# Antibody mutations against SO_2176

The target was SO_2176, a small UPF0352 family protein from Gammaproteobacteria. Its site combined a loop at the N-terminus with a largely helical surface near the C-terminus. All structures and binding effects described here were predicted by computation, not observed in experiments.

Target sequence: MAIQSKYSNTQVESLIAEILVVLEKHKAPTDLSLMALGNCVTHLLERKVPSESRQAVAEQFAKALAQSVKSN

Starting antibody Fv: VH: QVQLVQSGAEVKKPGASVKVSCKVSGYLLLVLVTHWVRQAPGKGLEWMGGFDPLDGEAIYAQKFQGRVTMTEDTSTDTAYMELSSLRSEDTAVYYCATELIFPFPGKPKSPWGQGTLVTVSS VL: QSVVTQPPSVSAAPGQKVTISCSGSSSNIGGYEVSWYQQLPGTAPKLLIYDNNKRPSGIPDRFSGSKSGTSATLGITGLQTGDEADYYCGTWDDSLDAGVFGGGTKLTVL

Here is the predicted structure of the unmutated complex.
């Protein structure tokens, strides 16, 4: 992070843990889980990002995701 | 990959305003939180505020509340910081710095602009 | 008067180790991740450590960070004359609803 984040790692990790509990409750296999999470990202971008920028923002999100799963 | 280029040095009189620009390349400004930090000569770093692009809202340090406005033009990927009612104490180098709004695992790219010297003198 | 304090200066000989402290409270260091910045003379600050103890690409492992309670520490081993710089810690403070920096520490390599 370049600068001071207003979100602590504990806050982020707690939210992630609660989301994963929901997936576990539904016994969602990996493909269903990714479908659900992907659709959540789409809905957030539709609510928060101006329509003319949505595809470009989605591409940058996808690029960041691809980089995050890359081995060093 | 991400580069921040700031506008040139400015000389202002007390009571004037200054508007510093920060042009971003490599990422859309809309996916970046932009922070503004200043440094008076011989002094430390001082956080002025940050801009959340998705909410279109800024958070300002209390010291600058009422005198600072941070805006962005996403069509040109340029962030702006305007400081009004300038005093001699506002003489400083002003920096922009960015981070992704979706911090991903891995090593961050967290560049700073080169800085903009603003001199306030009578 | 930063809510986060650092010693104003530290010094050590080339090849030695130095630590730089950053002291705060539960509203800042105690609750939020700490970053460290190096500012070489006449340049913009550069991110040195993030998330308390992680190094960006290109930062050698002789730079290290740690956090315990409401304090953070930057460690530099194998000191070089090129390490002579100002060092800042930075974090968030939820009482101020603001980013905060420590006052900075000037490292002299003698």
């Amino acid at each position: 992070m370049a600068i001071q984040s207003k979100y602590s790692n504990t806050q982020v990790e707690s939210l992630i843990a609660e989301i994963l509990v929901v997936l576990e409750k539904h016994k969602a296999p990996t493909d269903l889980s990714l479908m659900a999470l992907g659709n959540c990202v789409t809905h957030l971008l539709e609510r928060k990002v101006p329509s003319e920028s949505r595809q470009a923002v989605a591409e940058q999100f996808a690029k960041a995701l691809a980089q995050s799963v890359k081995s060093n | 990959q991400v580069q921040l280029v700031q506008s040139g040095a400015e000389v202002k009189k007390p009571g004037a305003s200054v508007k510093v620009s920060c042009k971003v390349s490599g990422y859309l400004l809309l996916v970046l939180v932009t922070h503004w930090v200043r440094q008076a000569p011989g002094k430390g770093l001082e956080w002025m505020g940050g801009f959340d692009p998705l909410d279109g809202e800024a958070i300002y340090a209390q010291k600058f509340q009422g005198r600072v406005t941070m805006t962005e033009d996403t069509s040109t990927d340029t962030a702006y910081m305007e400081l009004s009612s300038l005093r001699s104490e506002d003489t400083a180098v002003y920096y922009c710095a960015t981070e992704l709004i979706f911090p991903f695992p891995g090593k961050p790219k967290s560049p700073w602009g080169q800085g903009t010297l603003v001199t306030v003198s009578s | 008067q930063s809510v986060v304090t650092q010693p104003p200066s530290v010094s050590a000989a080339p090849g030695q180790k130095v630590t730089i402290s950053c002291s705060g409270s539960s509203s800042n260091i105690g609750g939020y991740e700490v970053s460290w910045y190096q500012q070489l003379p006449g340049t913009a600050p550069k991110l040195l450590i993030y998330d308390n103890n992680k190094r960006p690409s290109g930062i050698p492992d002789r730079f290290s960070g740690s956090k315990s309670g409401t304090s953070a520490t930057l460690g530099i081993t194998g000191l070089q004359t090129g390490d002579e710089a100002d060092y800042y810690c930075g974090t968030w403070d939820d009482s101020l609803d603001a980013g905060v920096f420590g006052g900075g520490t000037k490292l002299t390599v003698l």

Numbering runs sequentially along each chain, without an antibody numbering scheme. Antibody residues are labelled heavy or light.

The starting design was the first running best. Its heavy CDR-H1 and CDR-H3 loops lay against the target's helix from Ala56 to Ser68, while both chains met the N-terminal stretch from Met1 to Asn9.

## Heavy Val31→Leu and Pro105→Leu

Heavy Val31 packed against target Val57 and Gln60, and heavy Pro105 grazed Ser68. With both changed to leucine, the predicted effect was negative. The complex could not be modelled with confidence, so contacts offered no explanation. The running best stood.

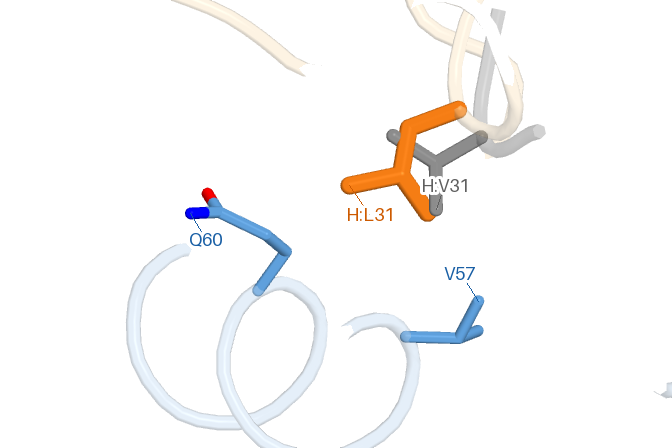
Heavy Val31→Leu beside target Val57 and Gln60, with the old side chain gray, the new one orange and target residues blue. The close-ups each come from a single predicted structure, whose polar contacts are dashed; the text counts only contacts that most of the models share.

## Heavy Asp55→Ile

Heavy Asp55 formed a salt bridge with target Lys48. Substituting isoleucine had a neutral predicted effect and was not kept. The uncharged side chain only brushed Lys6, suggesting that the salt bridge had contributed little overall.

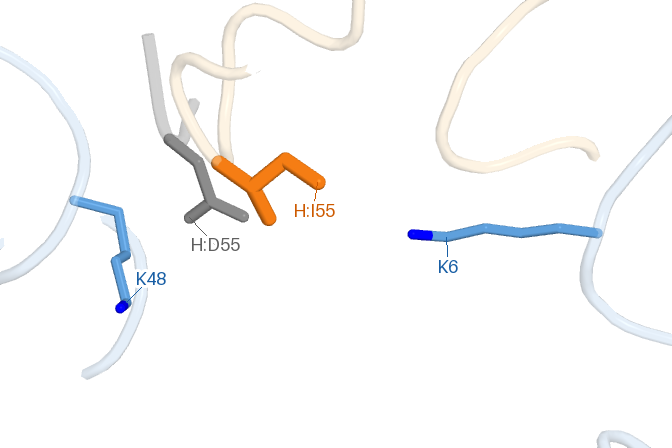
Heavy Asp55→Ile with target Lys6 and Lys48.

## Heavy Ala97→Tyr

Heavy Ala97 made slight contact with target Ile3. Tyrosine was predicted to be neutral, and alanine stayed. The new side chain hydrogen-bonded to Gln4, and light Asp51 to Asn9, but several contacts with the target's first three residues disappeared. Gains and losses may have cancelled.

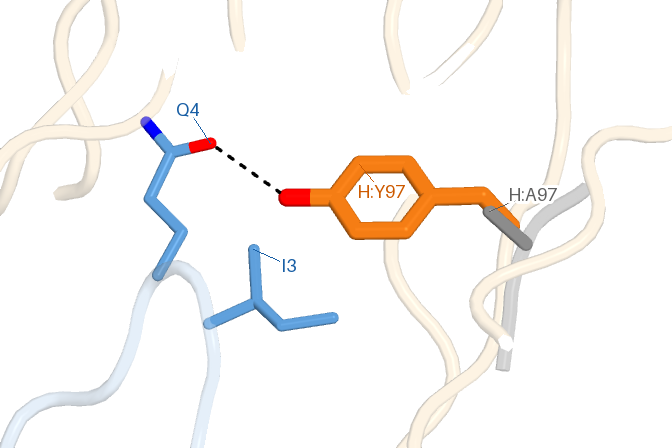
Heavy Ala97→Tyr near target Ile3 and Gln4.

## Heavy Leu28→Ile

Heavy Leu28 rested on target Ala56. The predicted effect of isoleucine was neutral, leaving the running best unchanged. It additionally reached Val57 and Gln60, with a backbone hydrogen bond to the latter, and its neighbours engaged Lys63. More contacts did not mean a better design.

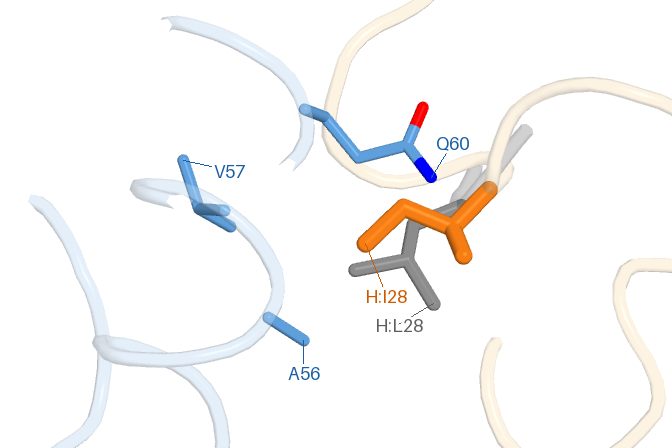
Heavy Leu28→Ile alongside target Ala56, Val57 and Gln60.

## Heavy Glu99→Arg and Pro105→Gly

Heavy Glu99 lay against target Met1 and Ala2 and hydrogen-bonded to the Ile3 backbone, while heavy Pro105 skimmed Ser68. This pair of mutations was neutral in the predictions and was set aside. Arginine preserved the bond and packed against Met1, Ile3 and Ser5, while glycine made no lasting contact. A backbone partner can suit either charge, which may explain the tolerance.

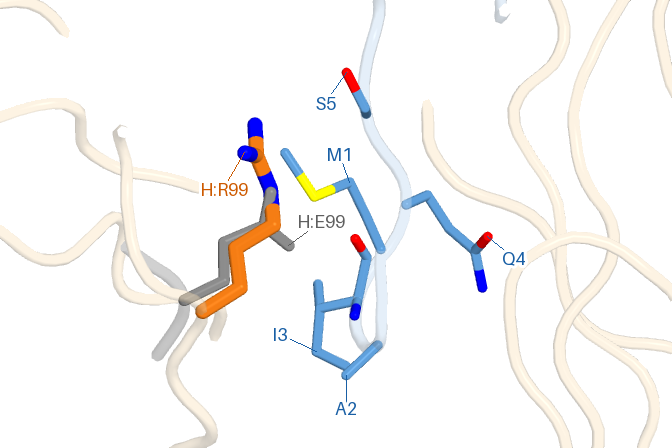
Heavy Glu99→Arg with target Met1 through Ser5.

## Light Tyr50→Thr and Asp51→Asn

Light Tyr50 had no persistent target contact, and light Asp51 only grazed target Asn9. Changing both gave a neutral predicted effect, so neither mutation was retained. The replacements made no stable contacts, consistent with a peripheral role in this design.

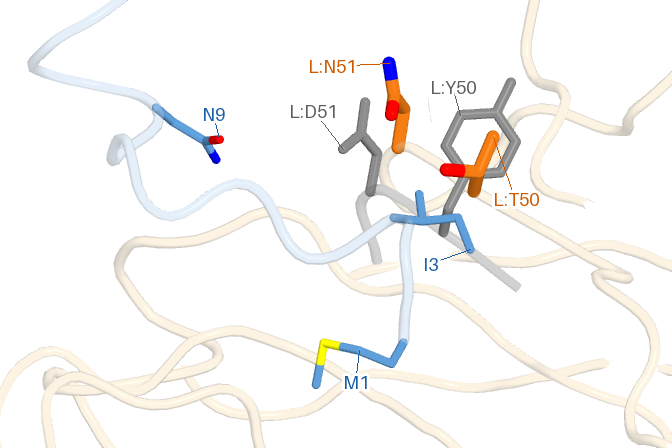
Light Tyr50→Thr and Asp51→Asn near target Met1, Ile3 and Asn9.

## Heavy Val31→Thr and Pro103→Asn

Heavy Val31 sat against target Val57 and Gln60, whereas heavy Pro103 had no regular partner. The predicted effect was positive, and this design became the running best. Threonine, shaped like valine but bearing a hydroxyl, kept the packing and added a hydrogen bond to Gln60. Asparagine just reached Met1. The bond may have helped, although the mutations were not tested separately.

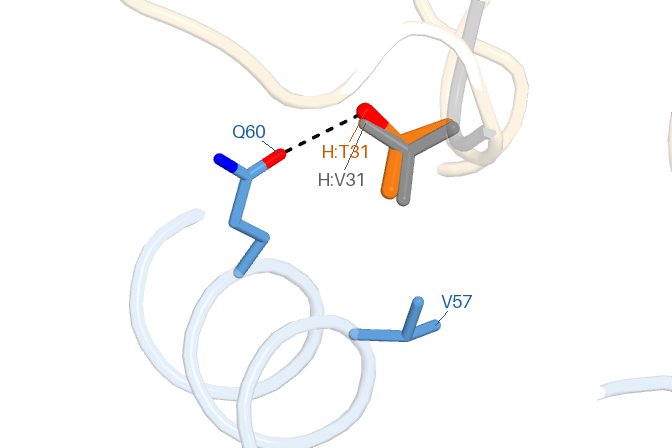
Heavy Val31→Thr beside target Val57 and Gln60.

## Heavy Leu30→Met

Heavy Leu30 packed against target Val57. Methionine had a positive predicted effect and joined the running best. Its partner was still Val57, so the contacts did not explain the gain. A flexible, unbranched side chain may simply have fitted this hydrophobic surface better.

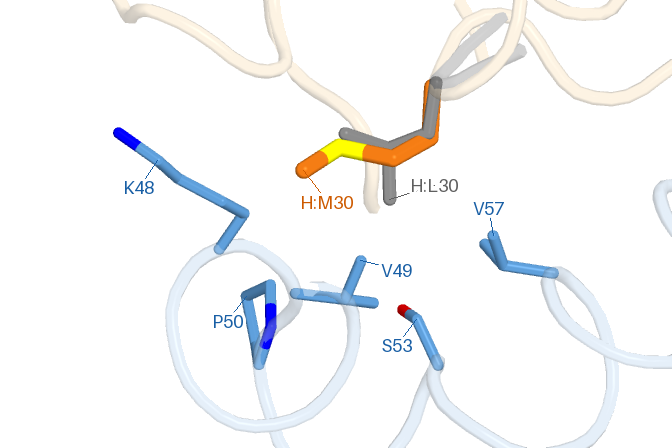
Heavy Leu30→Met among target Lys48, Val49, Pro50, Ser53 and Val57.

## Heavy Leu54→Phe and Lys107→Met

Heavy Leu54 lightly touched target Lys48 and Val49, and heavy Lys107 had no consistent contact. The predicted effect was strongly negative, and both mutations were dropped. No reliable binding arrangement emerged. Crowding by the aromatic ring was conceivable, but either mutation could have been responsible.

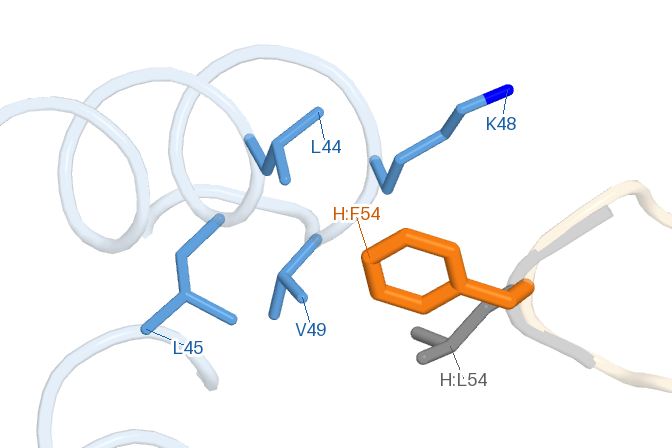
Heavy Leu54→Phe, overlaid on the earlier design's pose, with target Leu44, Leu45, Lys48 and Val49.

## Heavy Leu28→Val and Leu100→Glu

By now heavy Leu28 contacted target Ala56, Val57 and Gln60, while heavy Leu100 lacked a stable partner. Together the mutations had a positive predicted effect, giving a new running best. Valine touched only Ala56, and the new glutamate made no lasting contact. Elsewhere, heavy Met30 reached Pro50, and heavy Glu99 packed against and hydrogen-bonded to Ser5. The benefit may therefore have been indirect.

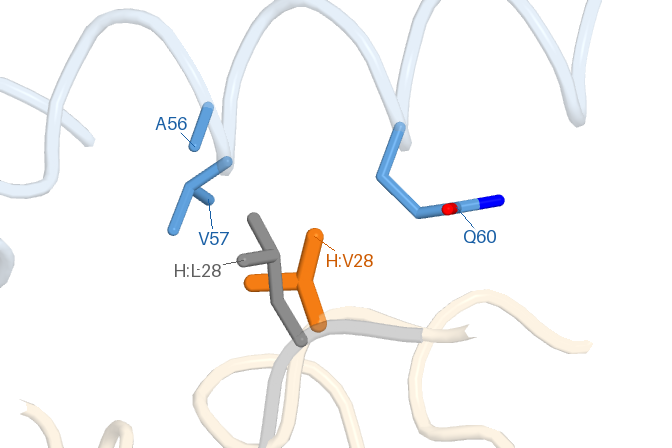
Heavy Leu28→Val with target Ala56, Val57 and Gln60.

## Heavy Val28→Leu and Phe102→Met

Heavy Val28 touched target Ala56, and heavy Phe102 lay across Val57, Gln60 and Phe61. The predicted effect was negative, so the running best held. Leucine picked up Val57, methionine lost it, and heavy Glu99 lost its bond to Ser5. A broad ring may cover this patch better, but the design also reversed part of the previous gain's mutation pair.

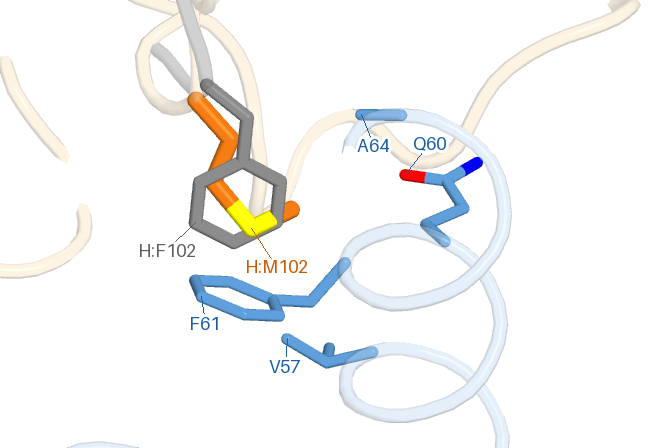
Heavy Phe102→Met near target Val57, Gln60, Phe61 and Ala64.

## Heavy His35→Trp and light Trp92→Asn

Heavy His35 packed against target Ile3, and light Trp92 spanned Gln4, Ser5 and Lys6. This design was discarded after a negative predicted effect. The antibody shifted, and heavy Met30 left Val49 and Pro50. Both replacements hydrogen-bonded to the target's N-terminal backbone, and heavy Asp52 formed a salt bridge with Lys6. These gains apparently could not offset the lost packing.

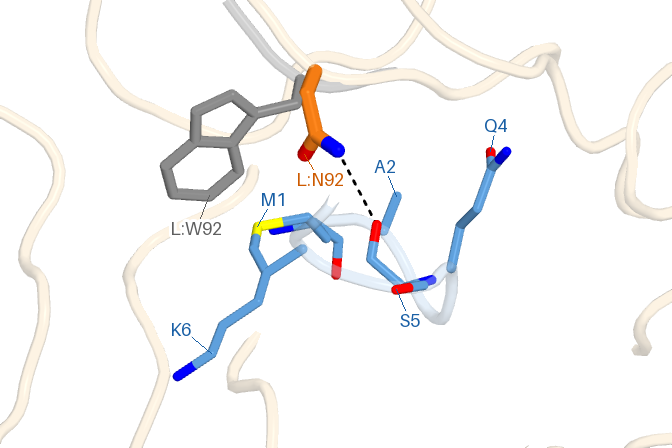
Light Trp92→Asn with target Met1, Ala2, Gln4, Ser5 and Lys6.

## Heavy Pro108→Leu and light Trp92→Asp

Heavy Pro108 rested on target Ala2, while light Trp92 covered Gln4 through Lys6. Here the predicted effect was strongly negative, and the running best remained. Leucine scarcely reached Ala2. Aspartate packed only against Gln4 and bonded to the Ser5 backbone, and light Tyr32 lost Tyr7. Both designs lacking light Trp92 had suffered, suggesting that its large ring mattered, though each carried another mutation.

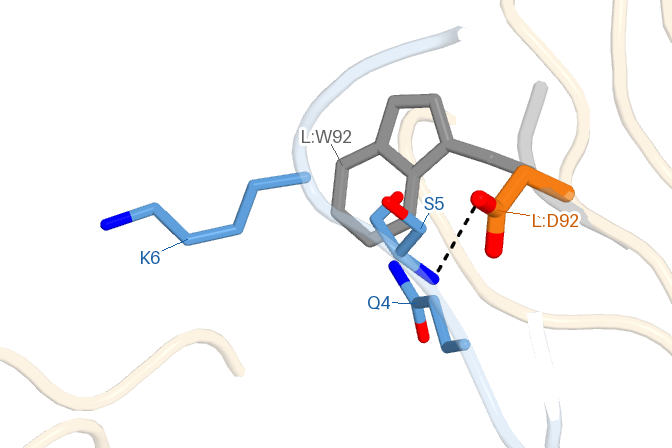
Light Trp92→Asp beside target Gln4, Ser5 and Lys6.

## Light Tyr50→Val

Light Tyr50 now grazed target Met1. Valine's predicted effect was negative, so tyrosine stayed. Although valine packed against Met1, heavy Met30 lost Val49. The local contacts did not explain the decline, and threonine had been tolerated here in an earlier, paired design.

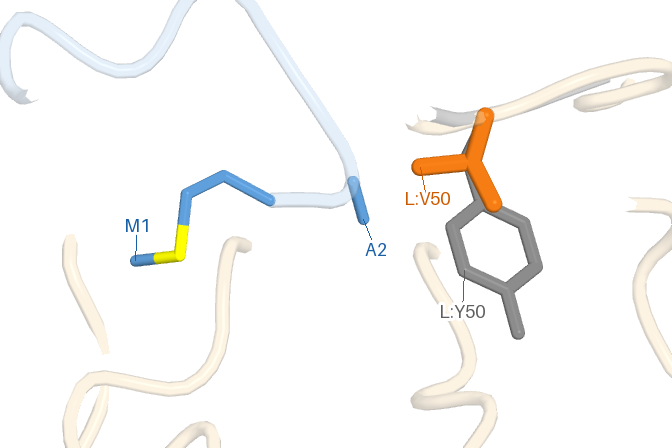
Light Tyr50→Val near target Met1 and Ala2.

## Heavy Pro105→Gly and Gly106→Gln

Heavy Pro105 packed against target Ser68, and heavy Gly106 had no steady partner. The predicted effect was positive, and both mutations were carried forward. Glycine gave up Ser68, while glutamine packed against Gln67. Light Tyr37 gained a bond to the Ile3 backbone as heavy Glu99 lost its bond to Ser5. A more flexible loop may have let glutamine reach the helix, but neither mutation was isolated.

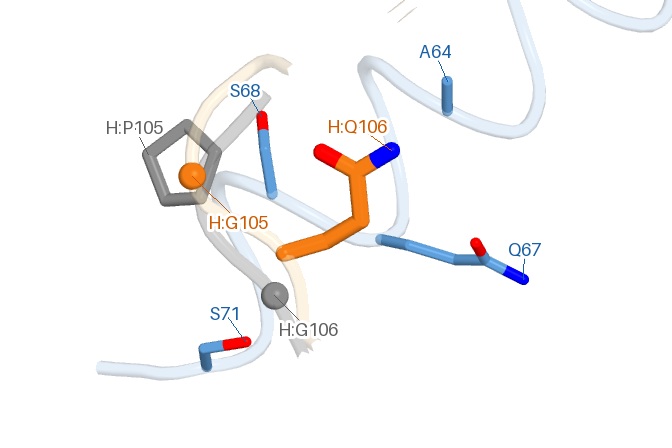
Heavy Pro105→Gly and Gly106→Gln with target Ala64, Gln67, Ser68 and Ser71.

## The overall best design

That last design was the overall best, far ahead of the start in the predictions and with a confidently modelled interface. It carried heavy Leu28→Val, Leu30→Met, Val31→Thr, Leu100→Glu, Pro103→Asn, Pro105→Gly and Gly106→Gln. The light chain was unchanged.

Final sequence: VH: QVQLVQSGAEVKKPGASVKVSCKVSGYVLMTLVTHWVRQAPGKGLEWMGGFDPLDGEAIYAQKFQGRVTMTEDTSTDTAYMELSSLRSEDTAVYYCATEEIFNFGQKPKSPWGQGTLVTVSS VL: QSVVTQPPSVSAAPGQKVTISCSGSSSNIGGYEVSWYQQLPGTAPKLLIYDNNKRPSGIPDRFSGSKSGTSATLGITGLQTGDEADYYCGTWDDSLDAGVFGGGTKLTVL

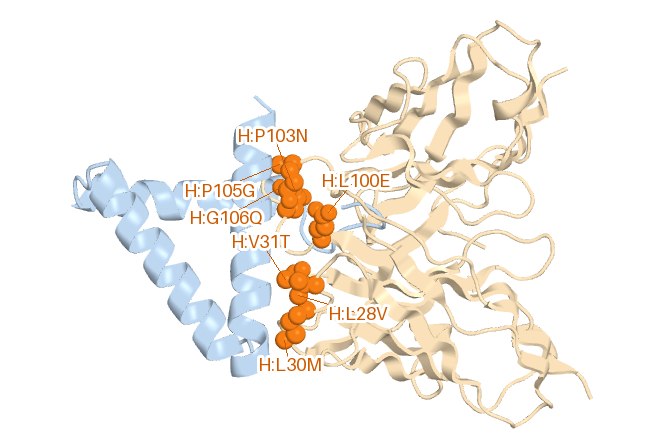
The final complex, with the target pale blue, the antibody pale orange and side chains differing from the start as orange spheres.

## What this target wanted from a binder

Along the target's helix, the predictions favored flexible, hydrophobic heavy Met30 against Pro50 and Val57, the clearest single improvement. The best design also placed compact heavy Val28 and Thr31 over Ala56, Val57 and Gln60, with heavy Tyr27 finally supplying the hydrogen bond to Gln60. Aromatic heavy Phe102 and Phe104 flanked target Phe61, and polar heavy Gln106 reached Gln67.

At the target's N-terminus, the predictions favored keeping the broad ring of light Trp92 over Gln4 through Lys6. Heavy His35 and Trp112 packed against Ile3, light Tyr32 covered Tyr7 and Ser8, and polar light Glu33, Ser35 and Tyr37 bonded to the target backbone.

The predictions argued against light Val50 and, with the caution due to paired mutations, against small polar residues at light 92, methionine at heavy 102, and added bulk at heavy 31, 35 or 54. Extra hydrogen bonds and salt bridges did not compensate in designs that lost aromatic packing.